A histidine looks out from a β-strand of our target, offering a ring that can both pack against a partner and share a hydrogen bond with it. The target is a HicA-family toxin from a Campylobacterales toxin-antitoxin system, and the binder is a helical miniprotein of 75 residues.

Here is the target sequence: MSKNDKLLKELENNPKNVRFEVLEKLLLNNGFNLRGIKGSHHQFTNGKILLTLPYKKPMKTYYVKLVLDAIKDKQ

And here is the starting binder: DSEQELIFELQEKLSDEDFVSFLKIYNKVLRTIKDPKEAKKVFRKRIRKVLSGKAAKLAISAFNRIVDVLEAEAQ

Predicted complex (target, then binder):
Amino acid sequence: MSKNDKLLKELENNPKNVRFEVLEKLLLNNGFNLRGIKGSHHQFTNGKILLTLPYKKPMKTYYVKLVLDAIKDKQ
Amino acid sequence: DSEQELIFELQEKLSDEDFVSFLKIYNKVLRTIKDPKEAKKVFRKRIRKVLSGKAAKLAISAFNRIVDVLEAEAQ
């Protein structure tokens, strides 16, 4: 089981108190690239799915779940 | 005027919950429907099931403008 799969499972079970940098790394490791930034809003895409995440400490669970769903749907 | 800028503008105007709903429907409609007129029609129907009032109007206006920009860029 990959390191990436372990992280996804952990975040599904506990999406609270997740740092932006964790989600960013997860996206970059799963085929997404940073497309642009405006203020705190970071926009990522893999060519099919576009996500915009506001930088927060911690990230709101809405955005954690959005990222997890996007990564799982990538294939 | 770009897709990126229009999405950033919408994100500033909606709650996090409403904006995440917009992104889910946005990505699904653009991924599955290629005809711009059909995409606008389907988006309007789907977004009105989850958003209402001003939020729905803002989301629909943004989506329609994004489709127009994407179509113009494809020319």

Every structure and outcome you will meet is computed, with a prediction of the interface standing in for any laboratory measurement.

Our histidine is H41. It shares the target's sheet with R35, K38, Q43, L50 and T52, and the binder's first helix lies across them. The second helix follows the edge of that sheet and a target helix bearing Y62, Y63, L66 and D73. Each trial makes one or more substitutions in the best binder so far, which I call the working design, and is judged against it.

We begin with K24I, which is predicted to be tolerated, with no real change. Lysine 24, in the binder's second helix, rests against the target's L66, whereas isoleucine only grazes it. A more hydrophobic side chain does not automatically pack better, and we keep the lysine.

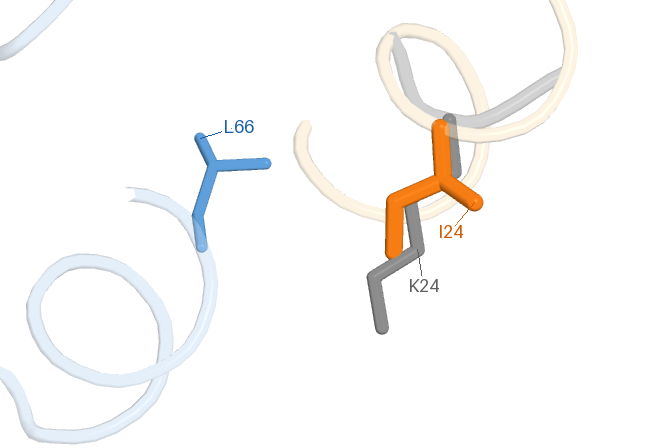
K24I is shown beside the target's L66, with the old side chain in gray, the new one in orange and the target residue in blue. In every panel, a dashed line is a polar contact in that particular model; only those that persist from model to model count as bonds in the text.

Trial two, N64D, leaves the modelled interface much as it was. This position lies in the fourth helix, where neither the amide nor the acid makes lasting contact with the target. Asparagine stays.

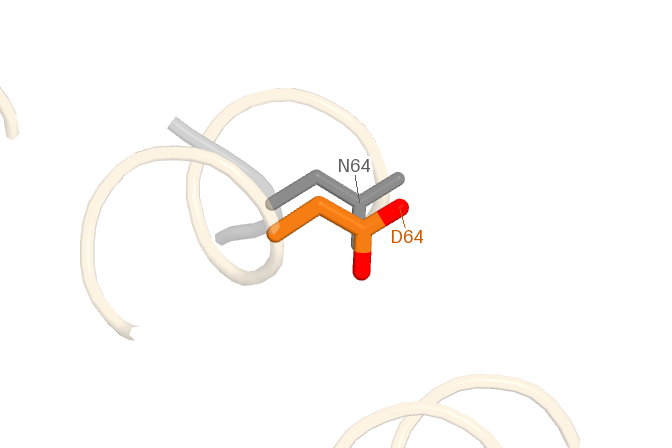
N64D is shown with no target residue close enough to draw.

Next comes Q11T+E12H+N27Y, which is expected to reduce affinity. In the first helix, Q11 lies against the target's H41 and T52 and hydrogen-bonds to Y63 and the T52 backbone, while E12 just brushes K38 and H41. In the second, N27 meets the target's I49 and bonds to the backbone of L50. The variant cannot be placed reliably, so its contacts are unknown. Losing amides that bond to the target's backbone is a plausible cost, but we cannot apportion the blame.

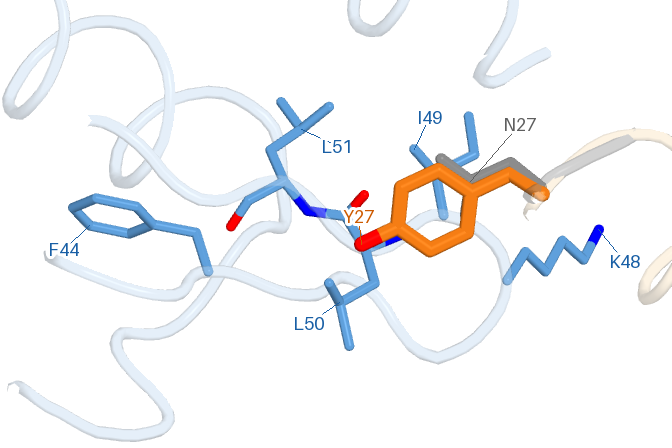
N27Y is laid onto the working design's pose, near target residues F44, K48, I49, L50 and L51.

Trial four makes Q11Y alone, and the modelled interface deteriorates. Again there is no dependable pose. My inference is that a bulky, rigid ring cannot reproduce the hydrogen bonds that slender glutamine makes to the target's T52 and Y63. Glutamine remains.

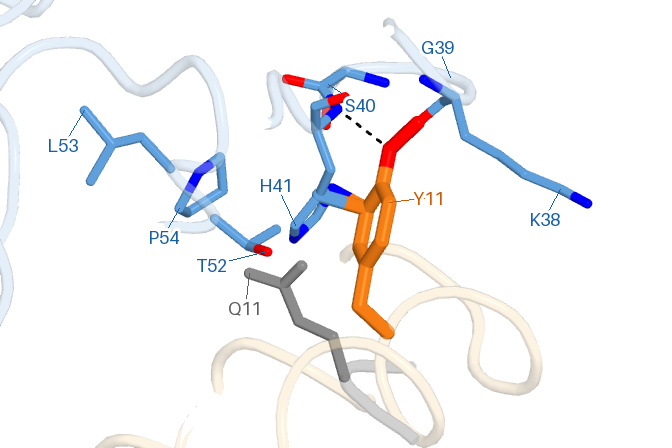
Q11Y appears among target residues including K38, H41, T52 and P54.

F8E, our fifth trial, is predicted to be damaging. From the first helix, F8 spreads its ring over the target's I37, K38, H41, Q43 and T52; with glutamate, the binder's placement becomes uncertain. You might expect an acid to suit K38, but polar side chains have carbon surfaces too, and this patch seems to prefer having them covered by a ring.

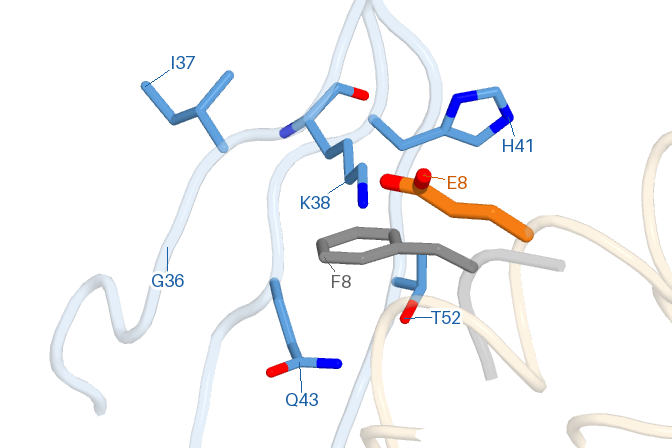
F8E faces the target's I37, K38, H41, Q43 and T52.

With I7V+F8N+F19Y, predicted affinity falls as well. The binder's I7 ordinarily touches the target's L50, and F19, in the second helix, sits against T52 and Y63. No trustworthy arrangement emerges for the variant. The result agrees with a need for the ring at position 8, although either companion substitution could contribute. Our working design is still the starting sequence.

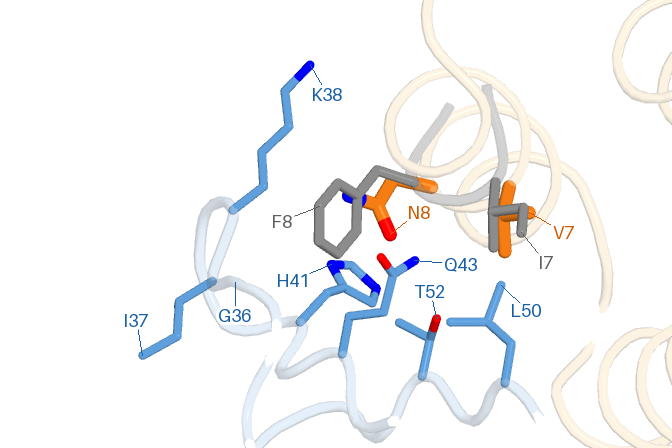
F8N and I7V are drawn with target residues including K38, H41, Q43, L50 and T52.

Trial seven is Q4M+E17K+L30R, and the modelled interface improves. In the first helix, Q4 touches and hydrogen-bonds to the target's Q43; methionine gives up that bond but lies along R35, G36 and Q43. In the second helix, position 17 leans on the target's Y62 with either charge, and position 30 has no persistent contact before or after. Broader packing by methionine is an attractive explanation, though this trial does not isolate it. All three substitutions go forward.

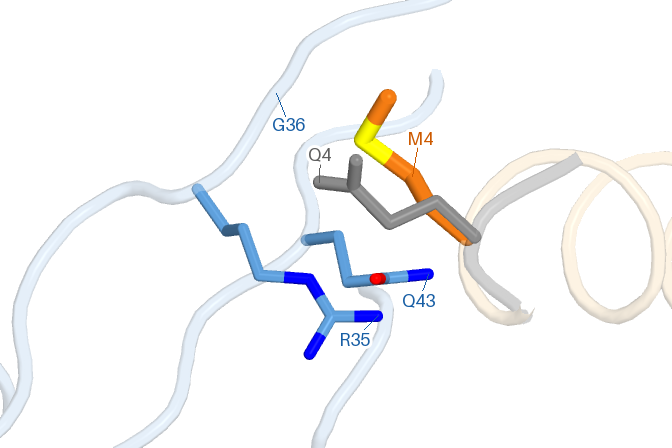
Q4M lies beside the target's R35, G36 and Q43.

I7R+E12R+K24M is expected to reduce affinity sharply. It replaces the binder residues that rest on the target's L50 and L66, along with the glutamate near K38 and H41, and leaves no credible pose. Perhaps the added arginines are repelled by a sheet already carrying R35 and K38, but the individual effects are unresolved. We set this variant aside.

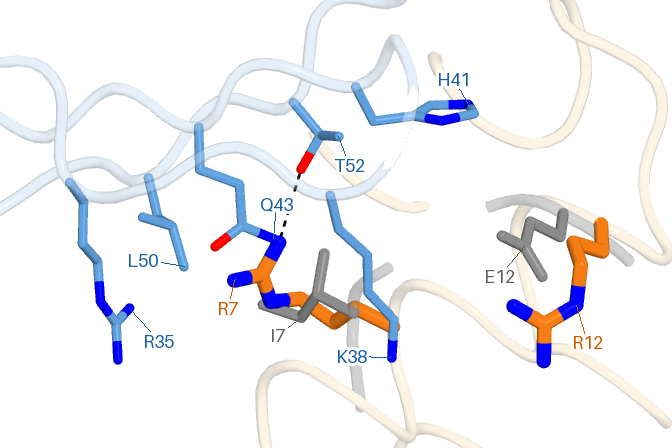
I7R and E12R are shown with the target's R35, K38, H41, Q43, L50 and T52.

In trial nine, A72E is predicted to be neutral. We are back in the fourth helix, where neither alanine nor glutamate engages the target, and the working design is unchanged.

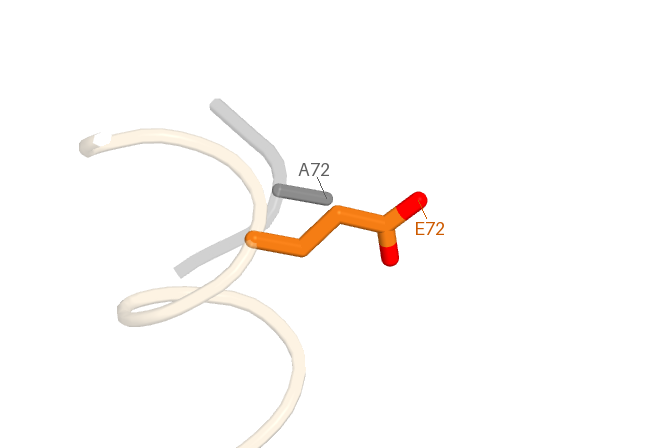
A72E appears without any target residue in drawing range.

Now take D16R+K17Y+R31W, with which the modelled interface deteriorates severely. All three positions are in the second helix. D16 forms a salt bridge with the target's K60 and a hydrogen bond with Y63, K17 rests on Y62, and R31 touches K48 while pairing with D73. The variant has no reliable placement. Removing the charge pairs at both ends of the helix probably matters, though we cannot single out a substitution, and none is kept.

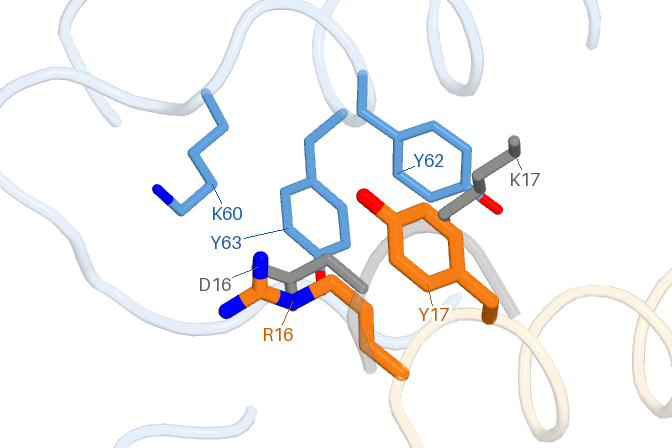
D16R and K17Y sit near the target's K60, Y62 and Y63.

Trial eleven, M4I, is expected to reduce affinity. Isoleucine still meets the target's R35 and Q43 but loses G36, and a new salt bridge between the binder's K24 and the target's D69 does not make up the difference. Glycine has no side chain to offer, so reaching it may take something long and flexible. We retain methionine.

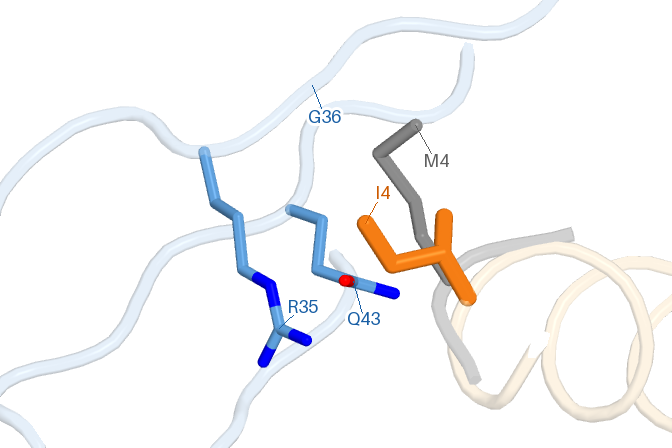
M4I is drawn against the target's R35, G36 and Q43.

Trial twelve, E3D, is expected to enhance affinity. Near the start of the first helix, both acids form a salt bridge with the target's R35. The shorter aspartate might hold that pairing with less freedom to move, but the contacts themselves do not explain the gain. D3 joins the working design.

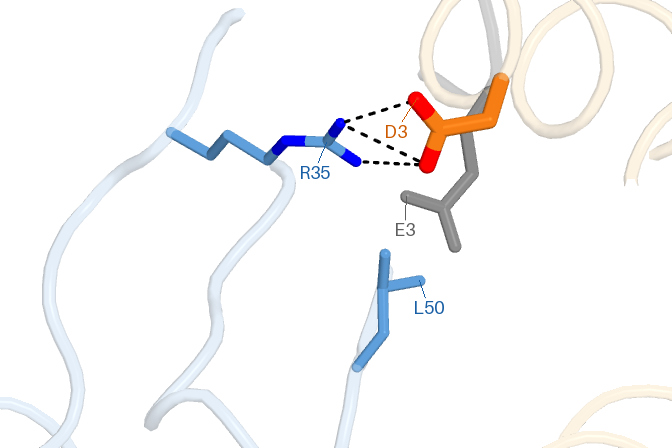
E3D is shown with the target's R35 and L50.

D16T is predicted to be highly damaging. Aspartate nestles against the target's K60 and Y63, pairing with the lysine's charge and accepting a hydrogen bond from the tyrosine. With uncharged threonine, the binder cannot be positioned with confidence. Because this substitution comes alone, it points directly to position 16, most likely to its carboxylate, and we keep D16.

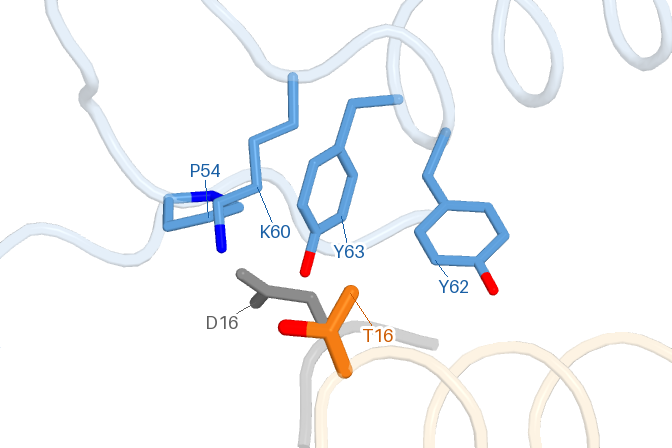
D16T appears beside the target's P54, K60, Y62 and Y63.

With K28R, the modelled interface is essentially unchanged. One positive side chain replaces another in the second helix, and neither holds a steady contact with the target. Lysine stays in place.

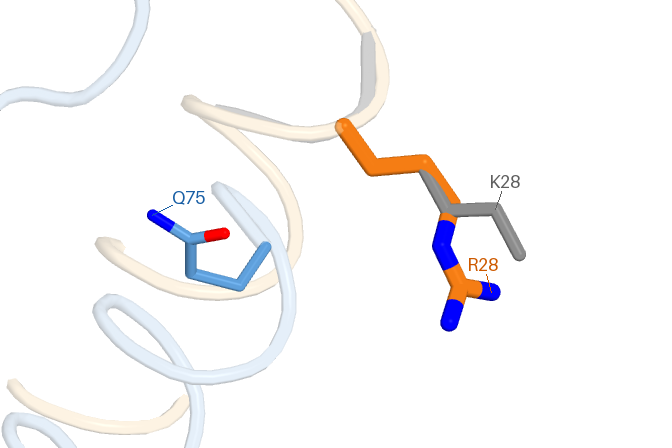
K28R is drawn with the target's Q75.

Trial fifteen is L23Q, and it is predicted to be strongly advantageous. Leucine, midway along the second helix, only skims the target's L50, L51, T52 and L66. Glutamine settles against T52 and L66 and hydrogen-bonds to the T52 backbone. Those surrounding leucines might suggest a hydrophobic partner, but a strand's edge also exposes polar backbone groups, and an amide can satisfy them as leucine cannot. That is the likely advantage.

The first helix adjusts too. The binder's I7 moves from the target's L50 to T52, F8 loses I37, Q11 stops packing against T52, and E12 gains a hydrogen bond to H41. We carry Q23 forward.

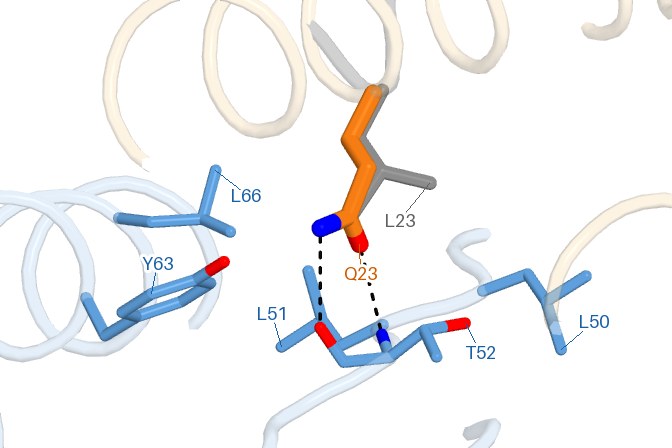
L23Q is surrounded by the target's L50, L51, T52, Y63 and L66.

E12L comes next, and it is expected to reduce affinity greatly. Glutamate now bonds to the target's H41, whereas leucine finds no stable partner. The binder's E5 gains packing against the target's K38, which does not compensate. A position that looked peripheral at the start appears to matter through its bond to the histidine, so E12 remains.

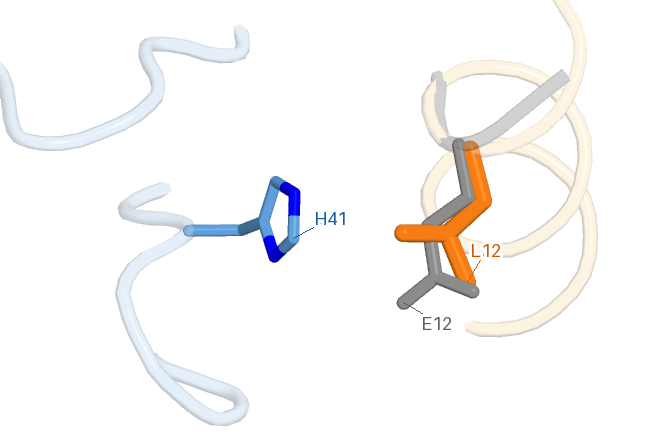
E12L is shown next to the target's H41.

Trial seventeen, K17R+F19M+K24G, is predicted to be tolerated, with no clear gain or loss. Arginine keeps the contact with the target's Y62, methionine only grazes T52 and Y63, and glycine lets go of L66. Elsewhere, the backbone of the binder's M4 gains a hydrogen bond to Q43, and I7 picks up Q43 and L50. Meanwhile M4 loses G36, F8 loses T52, and E12 loses its bond to H41. The gains may offset the losses, which cautions us against treating even that histidine bond as indispensable. The working design stands.

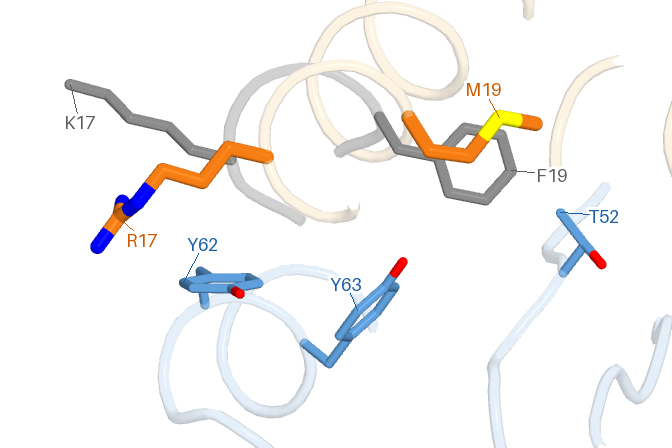
F19M and K17R are drawn with the target's T52, Y62 and Y63.

The best design overall is therefore E3D+Q4M+E17K+L23Q+L30R. Its interface is confidently modelled and is predicted to be far better than the one we started with.

Here is its sequence: DSDMELIFELQEKLSDKDFVSFQKIYNKVRRTIKDPKEAKKVFRKRIRKVLSGKAAKLAISAFNRIVDVLEAEAQ

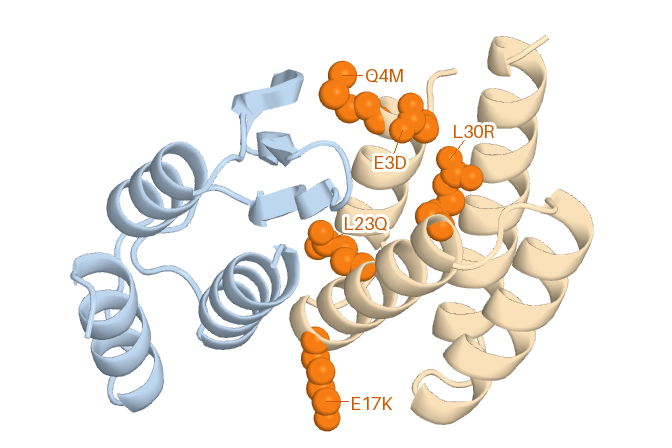
The whole final complex shows the target in pale blue and the binder in pale orange, with side chains that differ from the start as orange spheres.

So what does this target want from a binder? Along the first helix, the predictions favor aspartate over glutamate at position 3, opposite the target's R35, and methionine over isoleucine at 4, along R35, G36 and Q43. They favor phenylalanine at 8 to cover the sheet, with glutamine at 11 and glutamate at 12, both of which hydrogen-bond to H41 in the final model.

Along the second helix, they favor aspartate at 16 for the target's K60 and Y63, and glutamine at 23 for the T52 backbone. The binder's I7 and V20 add hydrophobic packing, N27 another backbone bond and R31 a salt bridge, though none is tested alone. Positions 17, 19 and 24 look more forgiving, and the substitutions tried at 28, 64 and 72 make little difference.

Avoid trading the ring at 8 for a polar side chain, putting a bulky ring at 11, or removing the acids at 12 and 16, and be wary of extra positive charge facing the sheet. The predictions favor a binder that covers the face of that sheet, offers amides to its edge, and meets the target's R35 and K60 with acids.